Reading a binder interface on sulfiredoxin, one mutation at a time

The residue that stands out at this site on yeast sulfiredoxin is an aspartate on a strand, with an arginine and a glycine-rich loop close by. Around this polar corner the surface is greasier, with a phenylalanine, a tyrosine near the chain's end, and a loop rich in proline and hydrophobic residues. Sulfiredoxin is the enzyme that repairs overoxidized peroxiredoxins. The binder is a helical miniprotein of 63 residues. Structures and binding outcomes alike come from a model here; nothing was measured.

The target: MSSIQTHNLQRITEIPLSQIRRPIMPVLDTQKIDAMVSTMNGIPMASKTCSLESAQSMDGKLPPIDVMVVRHNDENYYFAFGGCHRFQAYDRQAKDKDDSNYLVRCKLIPATERQLKMYVGGSIDNMFN

The starting binder: NLEELKKFQPFSPKGVKELTRFLIKYVEENPDADNDVIVLELLKYARKNGLTEEDIRKVLPFV

Predicted complex (target, then binder):
């Protein structure tokens, strides 16, 4: 019985893409390097190793992204630090369908503001607006 | 992708090189680790060692 204390908080659910905050966005300049490698028909950088075929075949079936849920002033806020490749696929789908509220498969992980601050590496005061 | 990351590292700024070295070592030692876990370990290492936000943002795409 003691092993189930987090089961209710680890369920997979769907959250609109527009509600998921991504505090640390990858630098686009490294994508130039990836494009060069991709042009050689090598394995693109990890996002491009989820390759064109993989990203397309994963549409609607992507593995859930770990999303931290932080409660602040009686509201839930959603934060993702991983899933760069999956978010590229979701961003593309949202754009193609003209729907910024395209649903993202998430594994919700409860987190405190202190834990969020640890990963952000700084002040989180402006992340609950 | 680990192989592309190894090609990238020699041309990277100092902080990026350090974080990349950590990432390569972690993936080699933990081949079954989920990418989301790898990202969190990367962030913890970077914050602990005083690496910059820019260093993190440059390495994240390789995960």
């Amino acid at each position: 019985m003691s092993s189930i204390q987090t089961h209710n908080l680890q369920r997979i659910t769907e959250i609109p893409l527009s509600q998921i905050r991504r505090p640390i966005m990858p630098v686009l300049d490294t994508q130039k390097i990836d494009a060069m490698v991709s042009t050689m028909n090598g394995i693109p950088m990890a996002s491009k190793t989820c390759s064109l075929e993989s990203a397309q075949s994963m549409d609607g079936k992507l593995p859930p992204i770990d999303v931290m849920v932080v409660r602040h002033n009686d509201e839930n806020y959603y934060f993702a630090f991983g899933g760069c490749h999956r978010f590229q696929a979701y961003d593309r789908q949202a754009k193609d369908k003209d729907d910024s509220n395209y649903l993202v498969r998430c594994k919700l992980i409860p987190a405190t503001e202190r834990q969020l601050k640890m990963y952000v590496g700084g002040s989180i005061d402006n992340m609950f607006n | 992708n680990l192989e592309e990351l190894k090609k990238f590292q020699p041309f990277s700024p100092k902080g990026v090189k350090e974080l990349t070295r950590f990432l390569i070592k972690y993936v080699e030692e933990n081949p079954d680790a989920d990418n989301d876990v790898i990202v969190l370990e990367l962030l913890k290492y970077a914050r602990k060692n005083g690496l910059t936000e820019e260093d993190i943002r440059k390495v994240l795409p390789f995960v």

The aspartate is D66 of the target, and the arginine is R86. In the starting model, the binder's D36 sat at this corner, forming a salt bridge with R86 and a hydrogen bond to the backbone of D66. Further along helix 3, L40, L43 and K44 lay against the target's Y119, and R47 reached the backbone of Y119 and V120. Helix 4 covered the target loop from I24 to V27, using R57, K58, L60 and P61. Each mutant below was built on the best design so far, called the parent.

The first mutation was D to N at position 34, in the loop before helix 3. D34 placed its negative charge near the target's D66, which is also negative. Predicted binding was stronger, and N34 became part of the parent. The new side chain made only light contact with D66, and the pose shifted. Losing a repulsion between like charges probably helped.

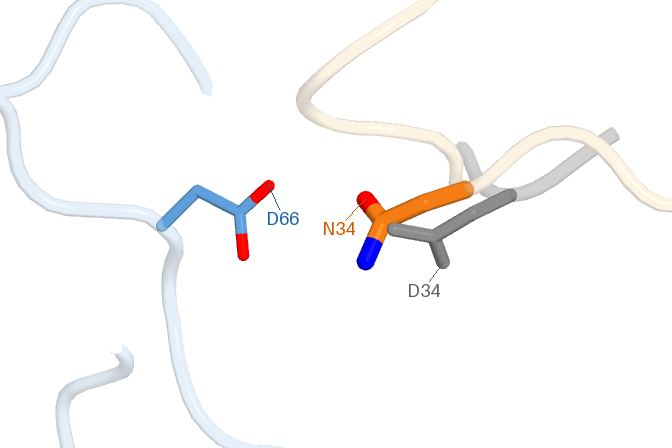
Close-up of D34N with the target's D66; the old side chain is gray, the new one orange and the target blue. Here and below, any dashes link polar atoms that lie close in one sampled model; some don't hold up in repeat predictions, and the text doesn't count them.

Next came F to D at position 62, near the end of helix 4. In the parent, F62 made slight contact with the target's K32. Predicted binding was far weaker, and the model found no pose it could trust. An aspartate could in principle attract K32, but it gives up the ring's hydrophobic surface, which may have mattered more.

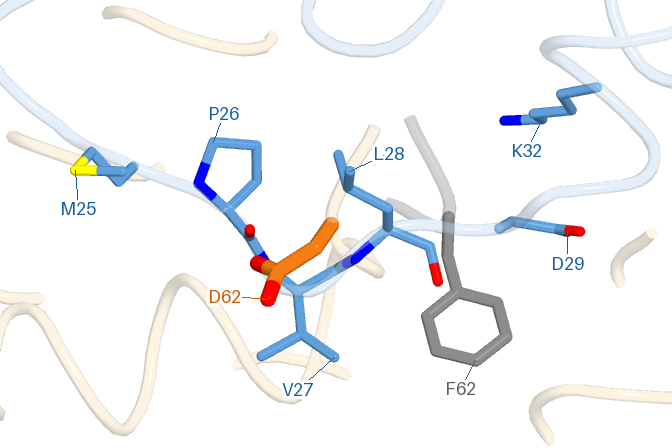
Close-up of F62D, laid onto the earlier design's pose, with target residues including P26, V27 and K32.

At position 53, in helix 4, the mutation was E to F. E53 grazed the target's I24. The mutant's predicted binding was much weaker than the parent's, with no reliable placement on the target. Phenylalanine is bulkier than glutamate, and that extra size may not have fitted here.

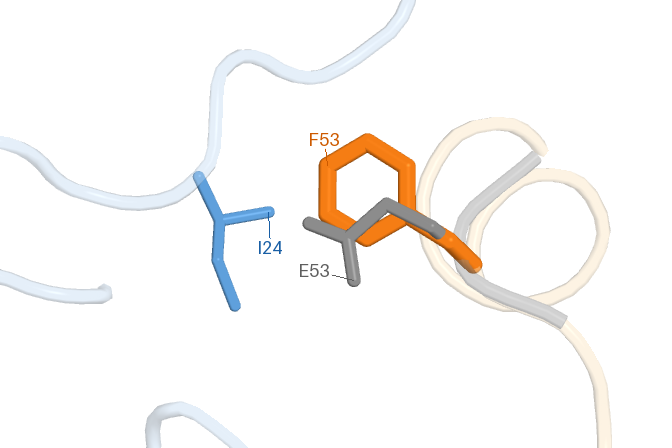
Close-up of E53F with the target's I24.

The next mutant combined E to D at position 53 with I to T at position 56, one helical turn further on. Both parent residues touched I24 lightly. Predicted binding was weaker, though not drastically so. Neither D53 nor T56 kept a lasting contact with the target, perhaps because both side chains are smaller. The two mutations were made together, so the loss cannot be assigned to either.

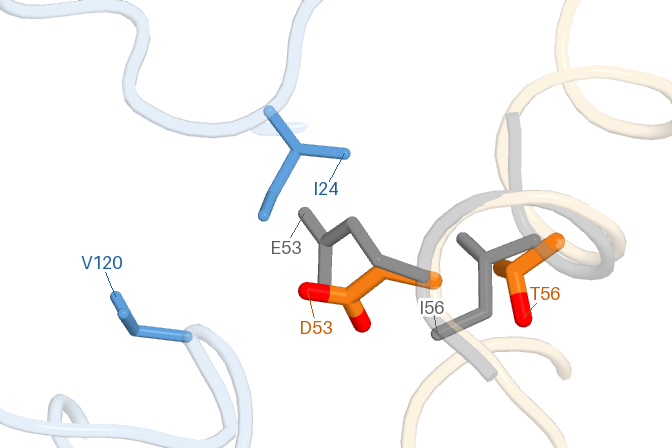
Close-up of E53D and I56T with the target's I24 and V120.

Position 43, in the middle of helix 3, then changed from L to M. L43 lay against I24, F81 and Y119 of the target, a wholly hydrophobic setting. The model expected far weaker binding and could not settle on a pose. Methionine is hydrophobic too, so greasiness alone does not decide this position; its more flexible chain may fill the space less well.

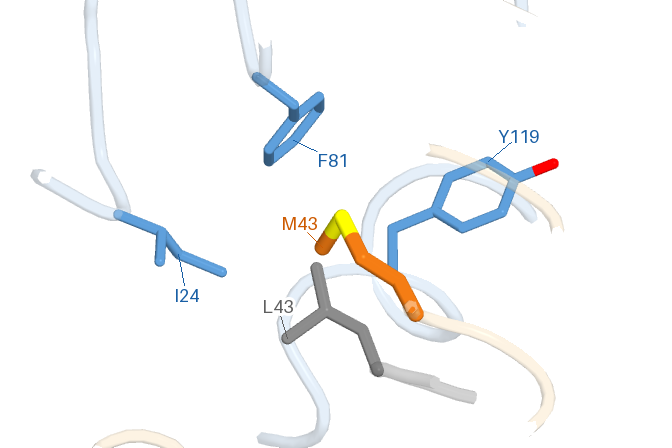
Close-up of L43M with the target's I24, F81 and Y119.

The same position changed again, L to K at 43, this time together with L to F at position 60 in helix 4. L60 rested on the target's I24 and P26. Predicted binding dropped sharply, and the pose was lost. A charged lysine is a poor match for the hydrophobic surroundings of position 43, but the share of the loss due to F60 is unknown.

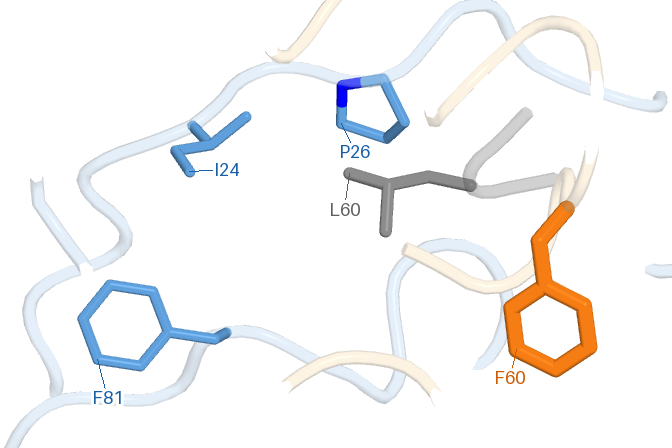
Close-up of L60F, laid onto the earlier design's pose, with the target's I24, P26 and F81.

Attention moves to the polar corner, with D to R at position 36. D36 hydrogen-bonded to the backbone of D66 and G83 and formed the salt bridge with R86, despite having D66's like charge nearby. Predicted binding was far weaker, with no dependable pose. Arginine brings a positive charge towards R86, so an attraction probably became a repulsion.

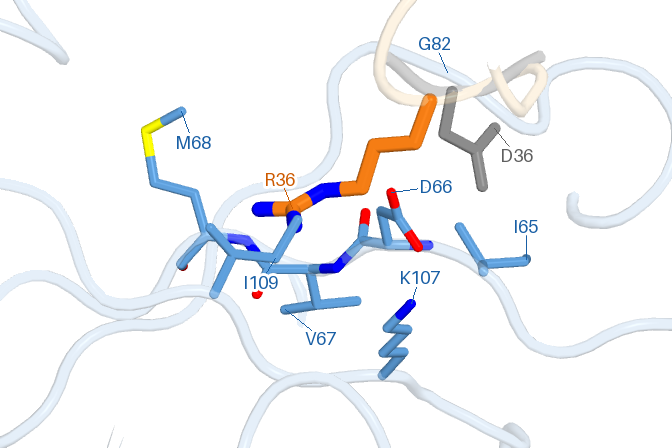
Close-up of D36R, laid onto the earlier design's pose, with target residues including D66 and G82.

Another mutant paired D to G at position 36 with K to H at position 58. K58, in helix 4, lay against the target's V27. Again predicted binding was much weaker and no firm pose emerged. Glycine has no side chain with which to replace D36's bonds, a likely part of the problem, though H58 may have contributed.

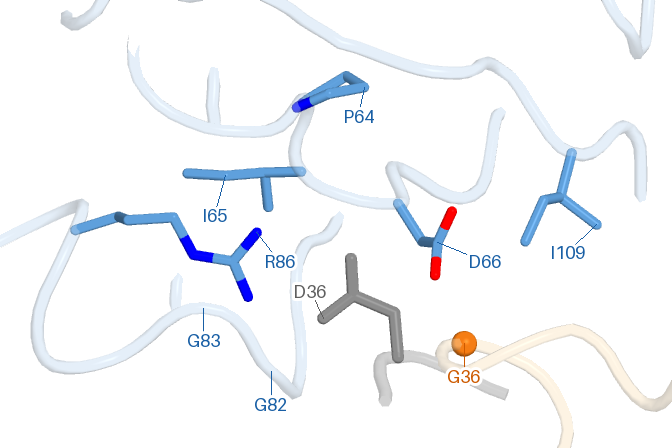
Close-up of D36G with target residues including D66, G83 and R86.

R to L at position 47 altered the far end of helix 3. The side chain of R47 hydrogen-bonded to the backbone of Y119 and V120 and lay over G121. Without it, predicted binding was far weaker and the model had no confidence in the complex. Leucine cannot form those hydrogen bonds, which is the simplest explanation.

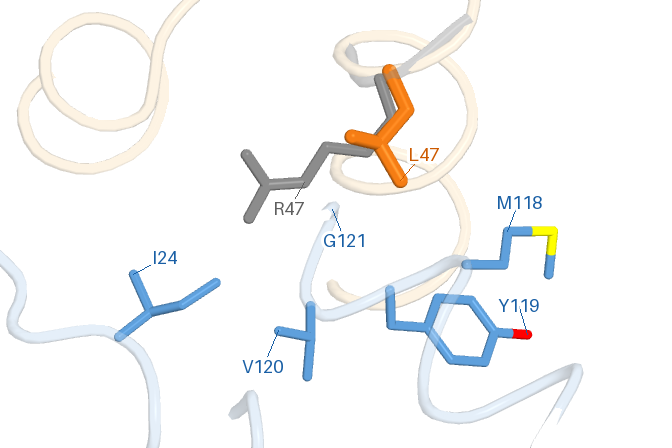
Close-up of R47L, laid onto the earlier design's pose, with target residues including Y119, V120 and G121.

The next pair was V to P at position 39 and E to D at position 53. V39 sat against the target's F81 and G82, while E53 touched I24 only lightly. Predicted binding fell by a wide margin, and no credible pose remained. Proline tends to disrupt a helix when placed within it, so P39 is a plausible cause, but the pair was not separated.

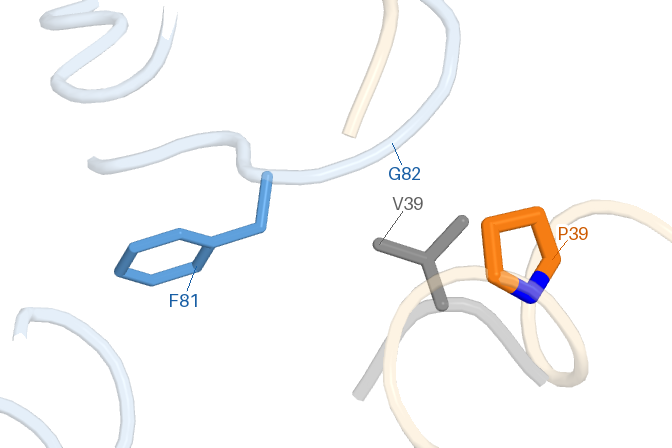
Close-up of V39P, laid onto the earlier design's pose, with the target's F81 and G82.

Position 44, also in helix 3, went from K to F. K44 ran alongside M118 and Y119 of the target. Predicted binding was far weaker, and the binder had no settled position. The contacts do not explain this well, since an aromatic ring might have been expected to suit such neighbors.

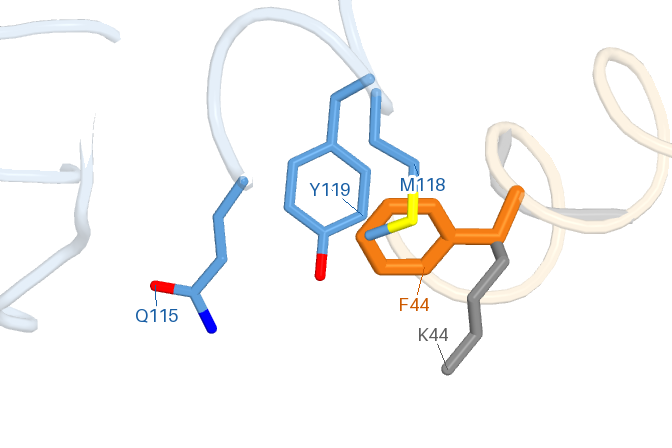
Close-up of K44F, laid onto the earlier design's pose, with the target's Q115, M118 and Y119.

D to N at position 36 returned to the polar corner, where D36 still held R86 and the backbone of D66 and G83. The outcome was a large loss in predicted binding, again without a trustworthy pose. Asparagine is almost the same size as aspartate but carries no charge, so the salt bridge with R86 appears to be important.

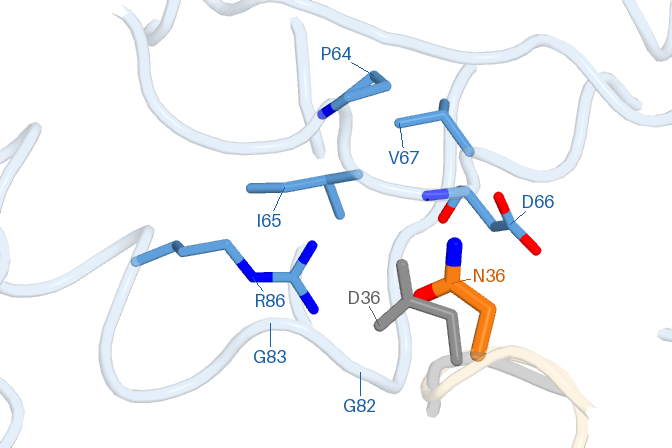
Close-up of D36N, laid onto the earlier design's pose, with target residues including D66, G83 and R86.

One turn along helix 3, position 40 changed from L to F. L40 was in contact with M68, F81 and Y119 of the target. The mutant was predicted to bind far more weakly, and its pose was unreliable. Both residues are hydrophobic, so the larger ring was perhaps too big for the space.

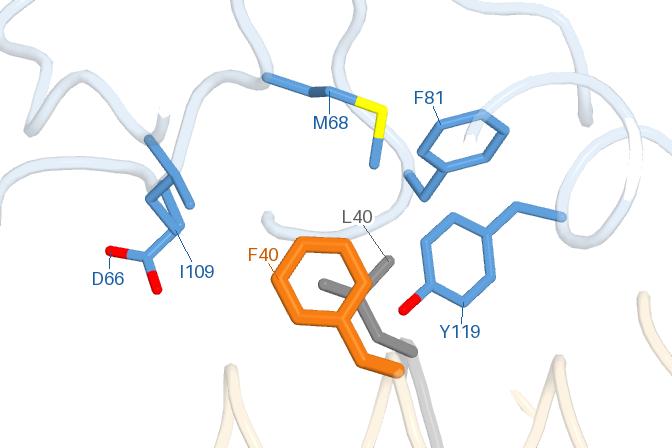
Close-up of L40F with target residues including M68, F81 and Y119.

L to R at position 60 came next, in helix 4, where L60 covered I24 and P26. Predicted binding was again far weaker, and no convincing pose was found. A long, charged side chain is poorly suited to a spot between hydrophobic residues, which probably accounts for the loss.

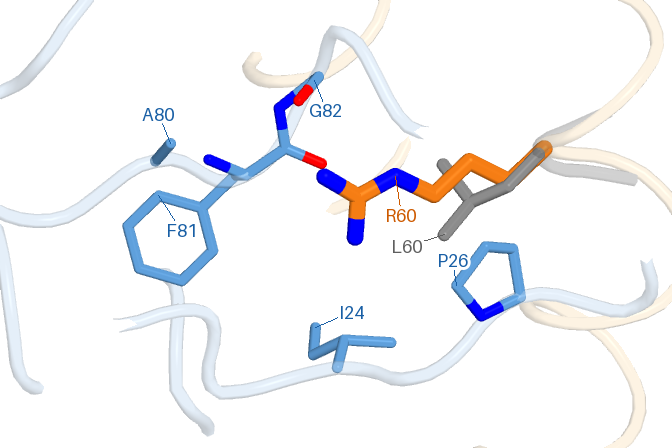
Close-up of L60R, laid onto the earlier design's pose, with target residues including I24, P26 and F81.

Position 43 changed once more, now from L to I. The parent's L43 still lay against I24, F81 and Y119. Predicted binding was stronger, and I43 was carried forward. The new side chain touched the same three residues, so the contact list does not account for the gain. Isoleucine's stiffer, branched shape may suit the space better.

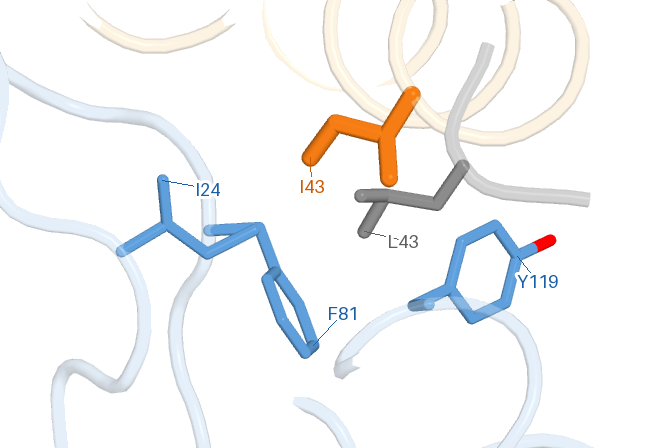
Close-up of L43I with the target's I24, F81 and Y119.

The following mutant joined F to E at position 8, in a loop, with P to A at position 61, in helix 4. F8 had no lasting contact with the target, whereas P61 sat on P26. Predicted binding was weaker. E8 also made no steady contact, and A61 only skimmed P26, V27 and K32, as might be expected of a smaller side chain. D36 also lost its hydrogen bond to the backbone of G83. Which mutation did the harm is unresolved.

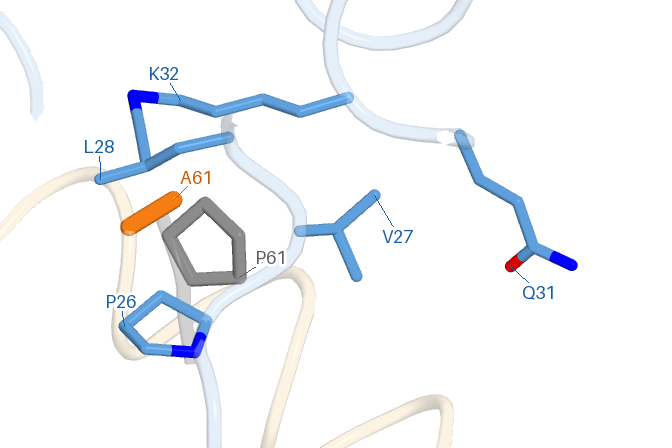
Close-up of P61A with target residues including P26, V27 and K32.

N to S at position 1 altered the very start of the binder, where N1 had no steady contact with the target. Predicted binding was essentially unchanged, and the parent stayed as it was. S1 made no lasting contact either, which fits the flat result, although the pose shifted somewhat.

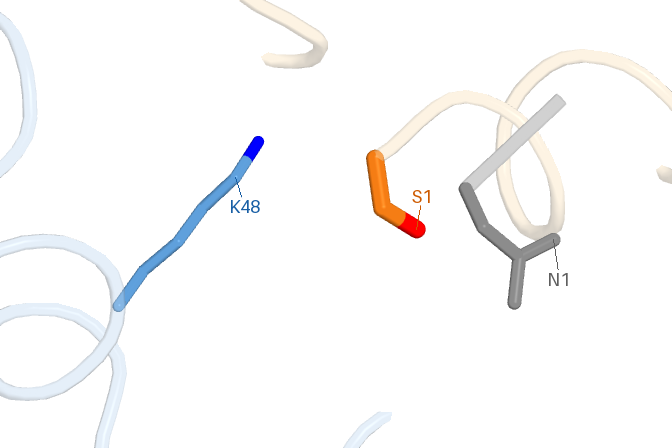
Close-up of N1S, the old binder laid onto the new pose, with the target's K48.

Then V to A at position 39 was combined with K to Y at position 58. V39 rested on F81 and G82, and K58 now touched V27 only slightly. Predicted binding was stronger, and both mutations were kept. A39 made lighter contact than valine had, while Y58 lay against V27 and K32 and hydrogen-bonded to K32. The pose shifted, and F62 gained a contact with the target's M36. Tyrosine's ring and hydroxyl offer more to this patch than lysine did, but the pair was never split, so its share of the gain is uncertain.

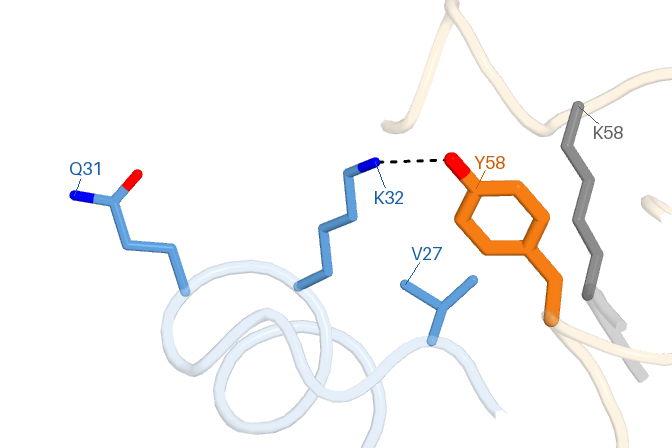
Close-up of K58Y with the target's V27, Q31 and K32.

That mutant was the best design of the run. It differs from the start by D34N, V39A, L43I and K58Y, and its predicted binding is far stronger, with a confident modelled pose.

The final binder: NLEELKKFQPFSPKGVKELTRFLIKYVEENPDANNDVIALELIKYARKNGLTEEDIRYVLPFV

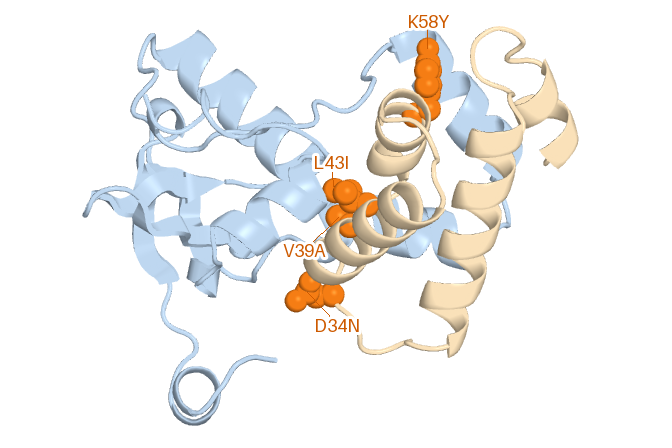
The whole final complex, target pale blue and binder pale orange, with the side chains that differ from the start as orange spheres.

At the polar corner, the predictions favor an acid at position 36, facing R86 and the backbone of D66 and G83. Arginine and asparagine each failed there alone, as did glycine alongside a second mutation. A second acid nearby, at position 34, was less favorable than neutral asparagine.

Along helix 3, the surface formed by I24, M68, F81 and Y119 calls for hydrophobic side chains of the right shape: leucine rather than phenylalanine at 40, and isoleucine rather than leucine or methionine at 43. Position 47 favors an arginine that can reach the backbone of Y119 and V120. Lysine was preferred to phenylalanine at 44, for reasons that remain unclear. Alanine was tolerated at 39 in a successful pair, while proline appeared only in a failed one.

On helix 4, leucine at 60 suits I24 and P26, where arginine is best avoided. F62 should stay hydrophobic rather than become an aspartate, and a bulky ring at 53 is unfavorable. Tyrosine at 58 looks promising beside V27 and K32, and proline at 61 seems worth keeping, though both suggestions rest on paired mutations.